Researcher: The target is a bacterial GLPGLI family protein: MSRKKTFDDGSYVEWVDRETLKYTSGDFSVLVWVDFEPGLFSGGRIIKASSIKNWDAKPAGSPATIDEDIKQDIINKIQQYYKSFKKKYRVEKSSD

The starting antibody Fv, with its heavy (HC) and light (LC) chains each numbered sequentially, is: VH: EVQLQESGAELMKPGASVKISCKATGYTFTRNFIEWIKQRPGHSLEWIGEIATSKGSAYYNEKVKGKVTFTADASSNTAYMQLSSLTSEDSAVYYCARNNLVMDYWGQGTTLTVSS VL: DIELTQSPATLSVTPGDSVSLSCRASQSIYDFLHWYQQKSHESPRLLIKYASELDSGIPSRFSGSGSGTDFTLSINSVETEDFGVYFCQQSQDDPLTFGGGTKLDIK

Predicted complex (target, then binder):
Amino acid sequence: MSRKKTFDDGSYVEWVDRETLKYTSGDFSVLVWVDFEPGLFSGGRIIKASSIKNWDAKPAGSPATIDEDIKQDIINKIQQYYKSFKKKYRVEKSSD
Amino acid sequence: EVQLQESGAELMKPGASVKISCKATGYTFTRNFIEWIKQRPGHSLEWIGEIATSKGSAYYNEKVKGKVTFTADASSNTAYMQLSSLTSEDSAVYYCARNNLVMDYWGQGTTLTVSS
Amino acid sequence: DIELTQSPATLSVTPGDSVSLSCRASQSIYDFLHWYQQKSHESPRLLIKYASELDSGIPSRFSGSGSGTDFTLSINSVETEDFGVYFCQQSQDDPLTFGGGTKLDIK
């Protein structure tokens, strides 16, 4: 199902709306902002890495902050999603 | 129930501008995009573009660059499309549609006639 | 832009017949293909999303199949209220695009 992609570790991404993906791993989830850029005429999208800061859902008592290694893993998985459907994308850092 | 109510039919002269409204009820207006679709007589449906109603960001089909402007007013749950420098090629029915991953609810259509 | 080609342009049937409508994409759109019905003087109505998922309230005589480039809308035992134009639409890439439509006429 192109709307949802499940990875080997059981985590998955799914569309929430035209500019939002949700990454889910167990009881953790985070909303990832994906913007449309006018200069990308083939349906290109900008993955907003700055939206991957804190879990939007998590077990009680778990730290809210997503550490850098997990953030990079989430970005890599979103890129795998885009590549598997041959969608154009780029990643935008928070300072950009 | 979700409803999109568009403004009434318009008869316009070439060179004028027109603003079509799309009032949304039955859902949280700022949680979904509004798409705009053109249908000329004897032609298929043509995507004009969309607006992210939460932040007012508009995305246009390149073919209509400079012709249309989208706005949204969250306080009235209304999206707007303005067409400028009207020509006979702009005569069509214009639909708004809610995009909830798919265009699941459509307005009734606004007929625009441009004649000299 | 991704082009969608629908065939046939017009299809005339007797109520009770079963029919299939074709939509072909100029490149793979995976299952990002949706079907709409438009009756005379009405706005389009969503029938099927993501190639095969019936929208809520759509009669079970409608079904969709396909993936990649070739898609089919099927109507089992056509009823008189089914006449109108059927459009496919892709959401794989921007701009969003529609097929040219298939007109279903009742004999």

Modeller: All structures and binding outcomes here are computed, and none has been checked by experiment.

Researcher: The first design is LC D93→S, in CDR-L3, where the aspartate only grazes the target's G43. What happens?

Modeller: It is a much poorer predicted binder than the start, which remains the reference. No reliable pose emerges. Such a faint contact cannot explain the loss, though the aspartate might help shape its loop.

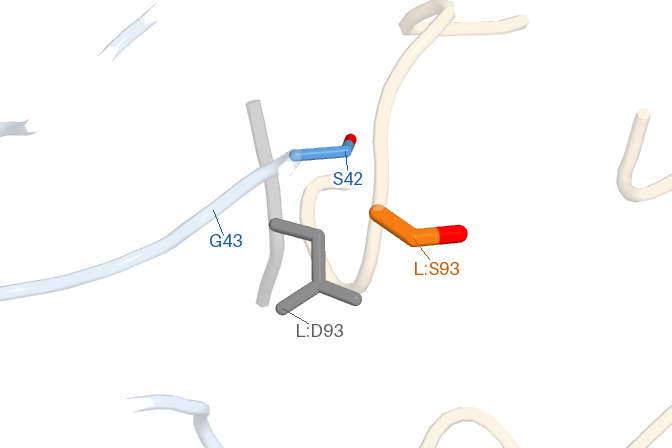
LC D93→S near target S42 and G43, with the old side chain gray, the new one orange and target residues blue. The close-ups each come from a single predicted structure, whose polar contacts are dashed; the text goes by what most predictions agree on, which may be fewer bonds.

Researcher: What about HC K55→R + LC Q92→E? K55 forms salt bridges with the target's E19 and D35 and lies against its W33. Q92 hydrogen-bonds to target K87 and the backbone of F85.

Modeller: Predicted binding is about level, so the reference stays. R55 keeps only the E19 bridge. E92 pairs with K87 but loses the F85 bond, as a carboxylate cannot donate to a backbone carbonyl. Gains and losses may cancel.

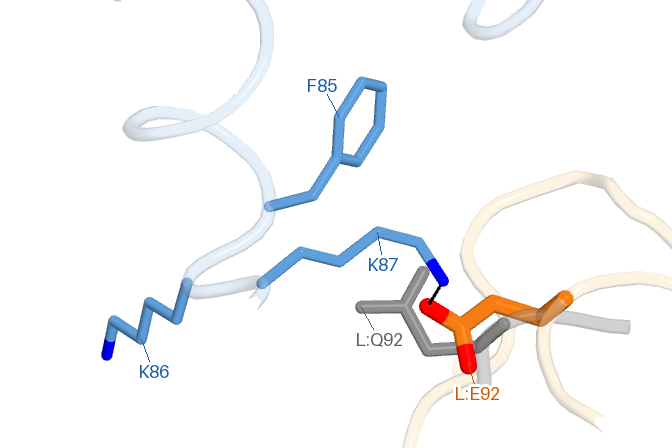
LC Q92→E beside target F85, K86 and K87.

Researcher: And HC A52→K, in CDR-H2? The alanine just brushes target E19.

Modeller: That gives a better predicted binder, which becomes the reference. K52 bridges to the target's E19 and D35 and hydrogen-bonds to its F36 backbone, while HC K55 gives up E19. Elsewhere, HC E35 gains a salt bridge to target R18. A long, positive side chain probably suits an acidic patch that alanine hardly reaches.

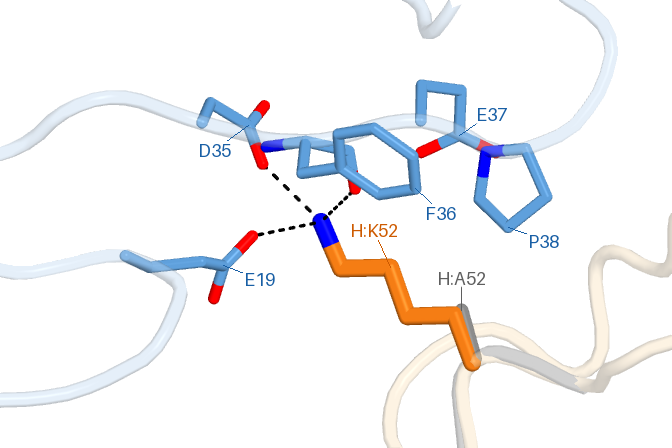
HC A52→K among target E19, D35, F36, E37 and P38, with the old binder laid onto the new pose.

Researcher: With K52 in place, take HC N100→P + LC Y30→F + LC D94→Q. N100 shares a backbone hydrogen bond with target R18, Y30 rests on target F85, and D94 now only skims target G43.

Modeller: The result is a better predicted binder, and all three changes are carried forward. P100 keeps the backbone bond, F30 covers the target's K86 as well as F85, and Q94 meets its F36. Wider packing and a stiffer CDR-H3 could both help, but their contributions cannot be separated.

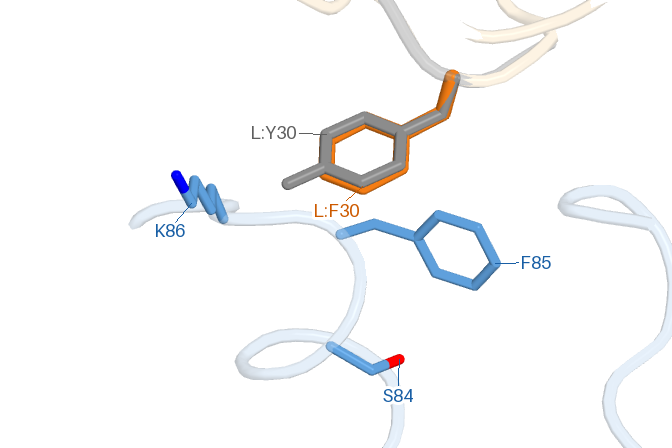
LC Y30→F beside target S84, F85 and K86.

Researcher: Next is HC Y59→F + LC L96→Y. Y59 sits against target P38, and L96 has no lasting contact with the target.

Modeller: This pair also makes a better predicted binder and joins the reference. F59 lies across the target's P38 and G39, while Y96 lightly touches its R18. A nonpolar ring plausibly suits that proline-glycine surface, though either change could be responsible.

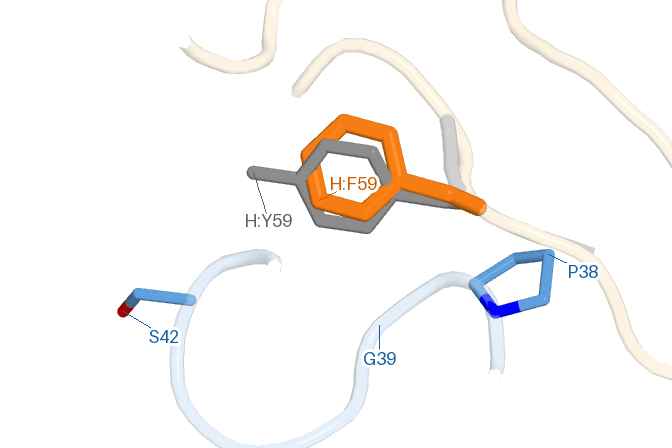
HC Y59→F near target P38, G39 and S42.

Researcher: How does LC F30→Y + LC S91→P fare? F30 covers the target's F85 and K86, and S91 is at the fringe of its K87.

Modeller: It is a poorer predicted binder, so neither change stays. Y30 keeps F85 but loses K86, and P91 remains marginal to K87. The narrower packing may matter, or proline may strain CDR-L3.

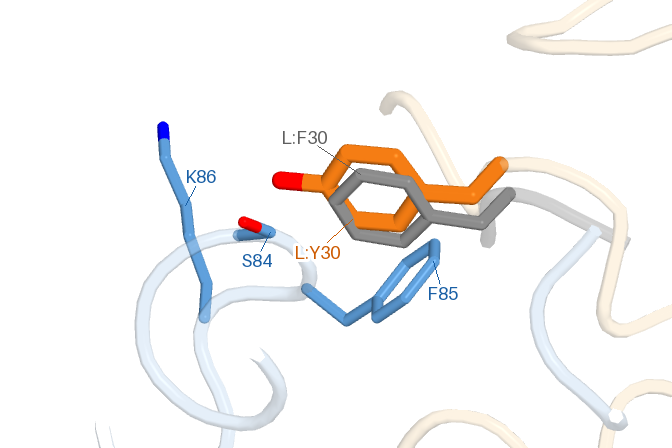
LC F30→Y beside target S84, F85 and K86.

Researcher: Consider HC F33→L alone, in CDR-H1. The ring is surrounded by target R18, E19, F36 and P38.

Modeller: Against the reference, this is a much poorer predicted binder. Leucine retains those contacts except E19, and the bridge from HC E35 to R18 disappears. The broad, flat ring probably fills this space and supports the arginine in a way a branched side chain cannot.

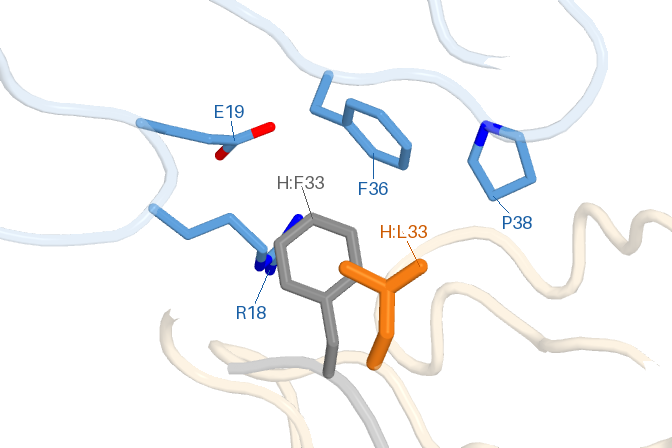
HC F33→L among target R18, E19, F36 and P38.

Researcher: What of HC F33→D + HC P100→R + LC Y50→H? F33 has those same neighbours, P100 bonds to the backbone of target R18, and Y50 leans on the target's R3 and W15.

Modeller: Out comes a much poorer predicted binder, with no trustworthy pose to read contacts from. Losing the F33 ring is a plausible cause, given the leucine result, but the other changes may contribute.

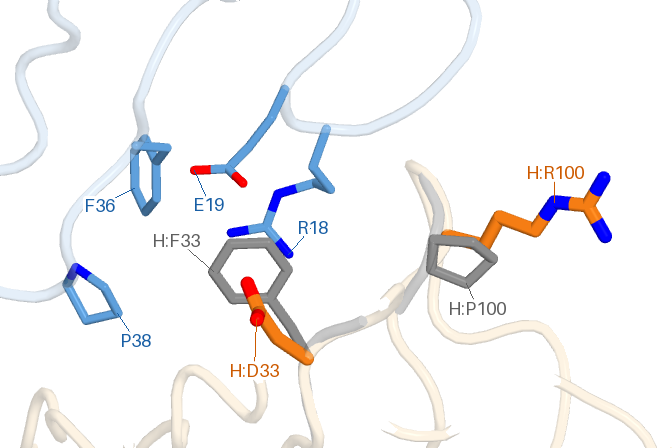
HC F33→D + HC P100→R near target R18, E19, F36 and P38, with the variant laid onto the earlier design's pose.

Researcher: Suppose we take HC F59→H + LC F32→H. F59 covers target P38 and G39, while F32 nestles among target S2, W15, F85 and K87.

Modeller: The histidines make it a much poorer predicted binder. H59 contacts the target's F36 instead, and H32 trades its packing for a hydrogen bond to the backbone of target M1. HC K52 also loses D35. Smaller, more polar rings seem ill suited to at least one of these sites.

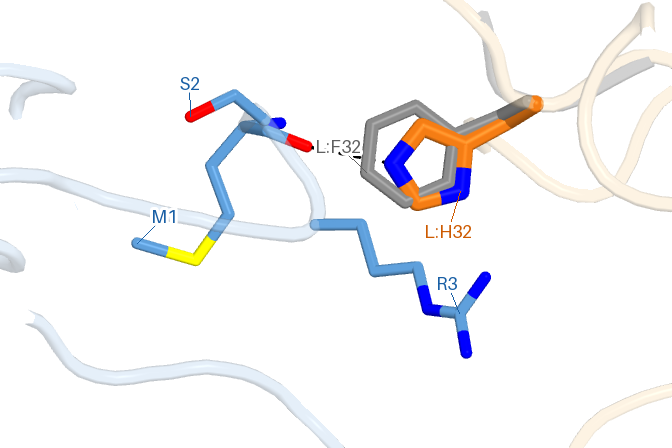
LC F32→H near target M1, S2 and R3, with the old binder laid onto the new pose.

Researcher: And HC L101→E + LC F30→I? L101, in CDR-H3, rests on the target's W15 and D17, and F30 on its F85 and K86.

Modeller: This too is a much poorer predicted binder than the reference. E101 only grazes target V16, D17 and R18, and I30 holds F85 without K86. Putting a negative charge beside D17 while giving up the tryptophan contact is likely costly, though I30 may share the blame.

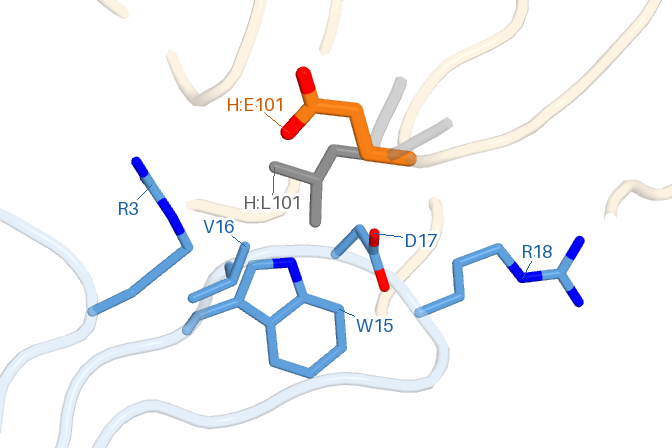
HC L101→E near target R3, W15, V16, D17 and R18.

Researcher: Then there is HC K52→M + HC F59→I + LC Y50→T. In the reference, K52 bridges to target E19, D35 and E37, bonds to the F36 backbone and touches P38. F59 lies on target P38 and G39, and Y50 on target R3 and W15.

Modeller: Together they yield a much poorer predicted binder. M52 merely rests against E19, I59 shifts to F36, and T50 loses W15. Methionine has lysine's reach without its charge, so the lost salt bridges are a likely factor, alongside the missing rings.

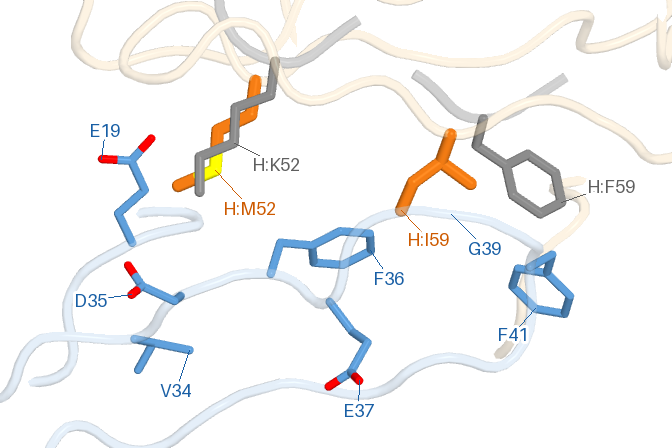
HC K52→M + HC F59→I near target E19, V34, D35, F36, E37, G39 and F41.

Researcher: What follows from HC E35→V + HC F59→I + LC Y96→S? E35 pairs with target R18, F59 spans target P38 and G39, and Y96 brushes R18.

Modeller: A much poorer predicted binder results. V35 and S96 make no stable target contact, whereas I59 keeps both P38 and G39 this time. HC E50 also loses its bridge to R18. Stripping the arginine of its acidic partners looks like the main problem, although no change is isolated.

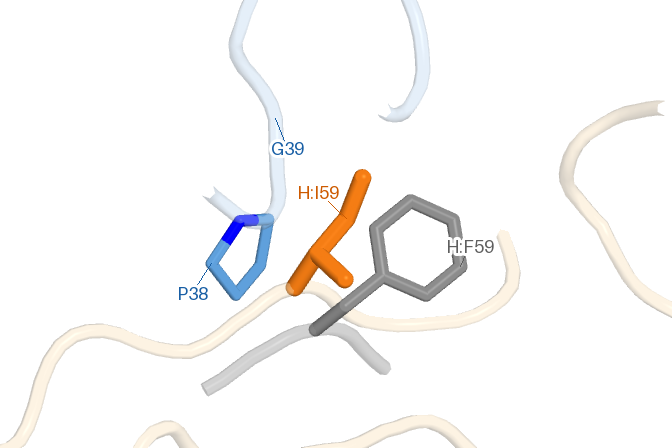
HC F59→I beside target P38 and G39.

Researcher: How about HC E50→N by itself? The glutamate forms a salt bridge with target R18 and touches target P38.

Modeller: It is a poorer predicted binder, and the reference holds. N50 keeps P38 but not the bridge, and HC K52 loses target D35. New hydrogen bonds from LC Q94 to the backbone of target P38 and S42 apparently fail to compensate. That suggests the charge pairing with R18 matters.

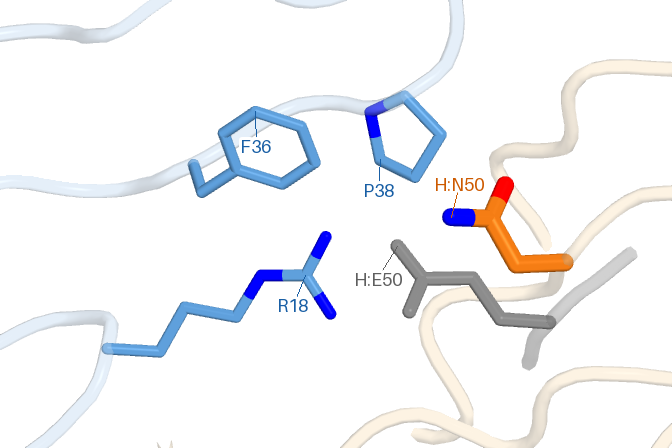
HC E50→N near target R18, F36 and P38.

Researcher: Now take HC F33→R + HC E50→D + HC L101→M. F33 contacts target R18, E19, F36 and P38, E50 pairs with R18 and touches P38, and L101 sits on target W15 and D17.

Modeller: That combination is a much poorer predicted binder. R33 gains a bridge to E19 but brings its positive charge close to R18. D50 keeps the R18 bridge without P38, and M101 adds target R3 to leucine's contacts. HC K52 loses its bonds to target D35, F36 and E37. Repulsion and the missing ring at HC 33 are plausible causes, though untested alone in this combination.

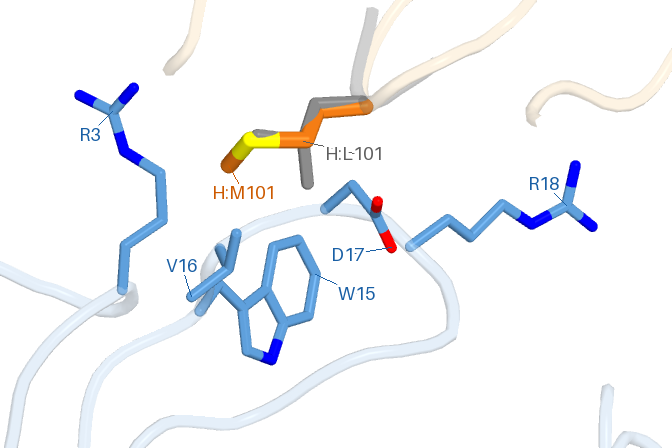
HC L101→M near target R3, W15, V16, D17 and R18.

Researcher: And HC K52→F alone, replacing the lysine that engages target E19, D35, F36, E37 and P38?

Modeller: Phenylalanine makes a much poorer predicted binder. It touches only E19, and HC K55 loses its bridge to target E37. With the alanine and methionine results, this suggests the patch needs positive charge, and bulk is no substitute.

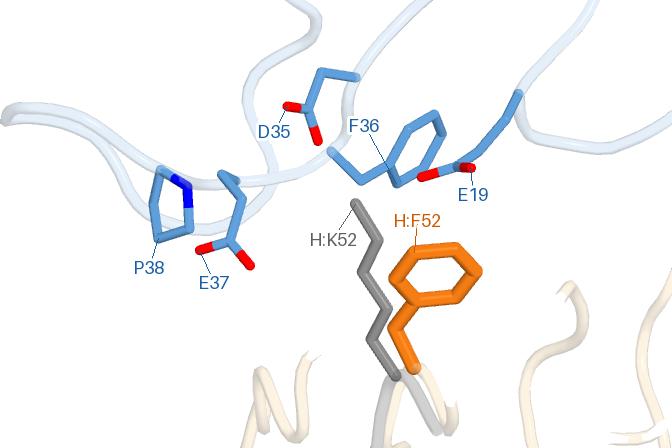
HC K52→F among target E19, D35, F36, E37 and P38.

Researcher: Which design comes out best overall?

Modeller: The reference carrying HC A52→K + HC Y59→F + HC N100→P + LC Y30→F + LC D94→Q + LC L96→Y. It is a much better predicted binder than the start, with a confidently modelled interface.

Its sequence is: VH: EVQLQESGAELMKPGASVKISCKATGYTFTRNFIEWIKQRPGHSLEWIGEIKTSKGSAFYNEKVKGKVTFTADASSNTAYMQLSSLTSEDSAVYYCARNPLVMDYWGQGTTLTVSS VL: DIELTQSPATLSVTPGDSVSLSCRASQSIFDFLHWYQQKSHESPRLLIKYASELDSGIPSRFSGSGSGTDFTLSINSVETEDFGVYFCQQSQDQPYTFGGGTKLDIK

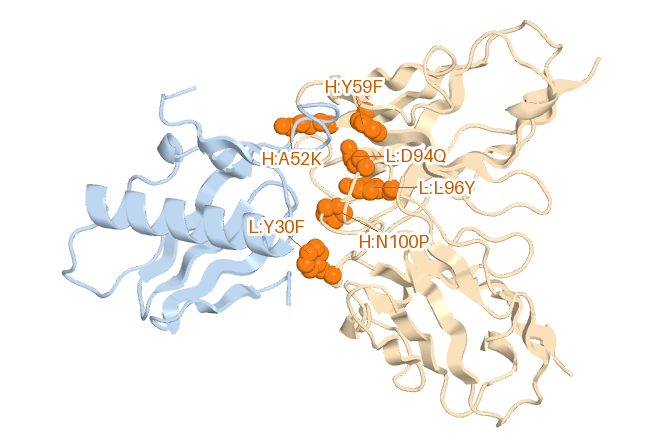
The whole final complex, with the target pale blue, the binder pale orange and side chains that differ from the start as orange spheres.

Researcher: So what does this target want from a binder?

Modeller: The predictions favor matched charges framed by aromatic rings. The target's acidic E19, D35 and E37 call for lysine at HC 52, with HC K55 also reaching E37. Target R18 is best met by the acids HC E35 and E50, a backbone bond from HC 100, and phenylalanine at HC 33. Single changes support K52, F33 and E50 most directly.

The evidence for the surrounding packing comes from combined changes. It favors HC F59 on target P38 and G39, nonpolar HC L101 on target W15, LC F30 and F32 around target F85, and LC Y50 on target R3 and W15.

The predictions argue against neutralizing HC 50 or 52 and against shrinking the HC 33 ring. More tentatively, avoid positive charge beside target R18 and negative charge beside target D17. Keep LC D93 too, since replacing it with serine is predicted to be costly even though it hardly meets the target.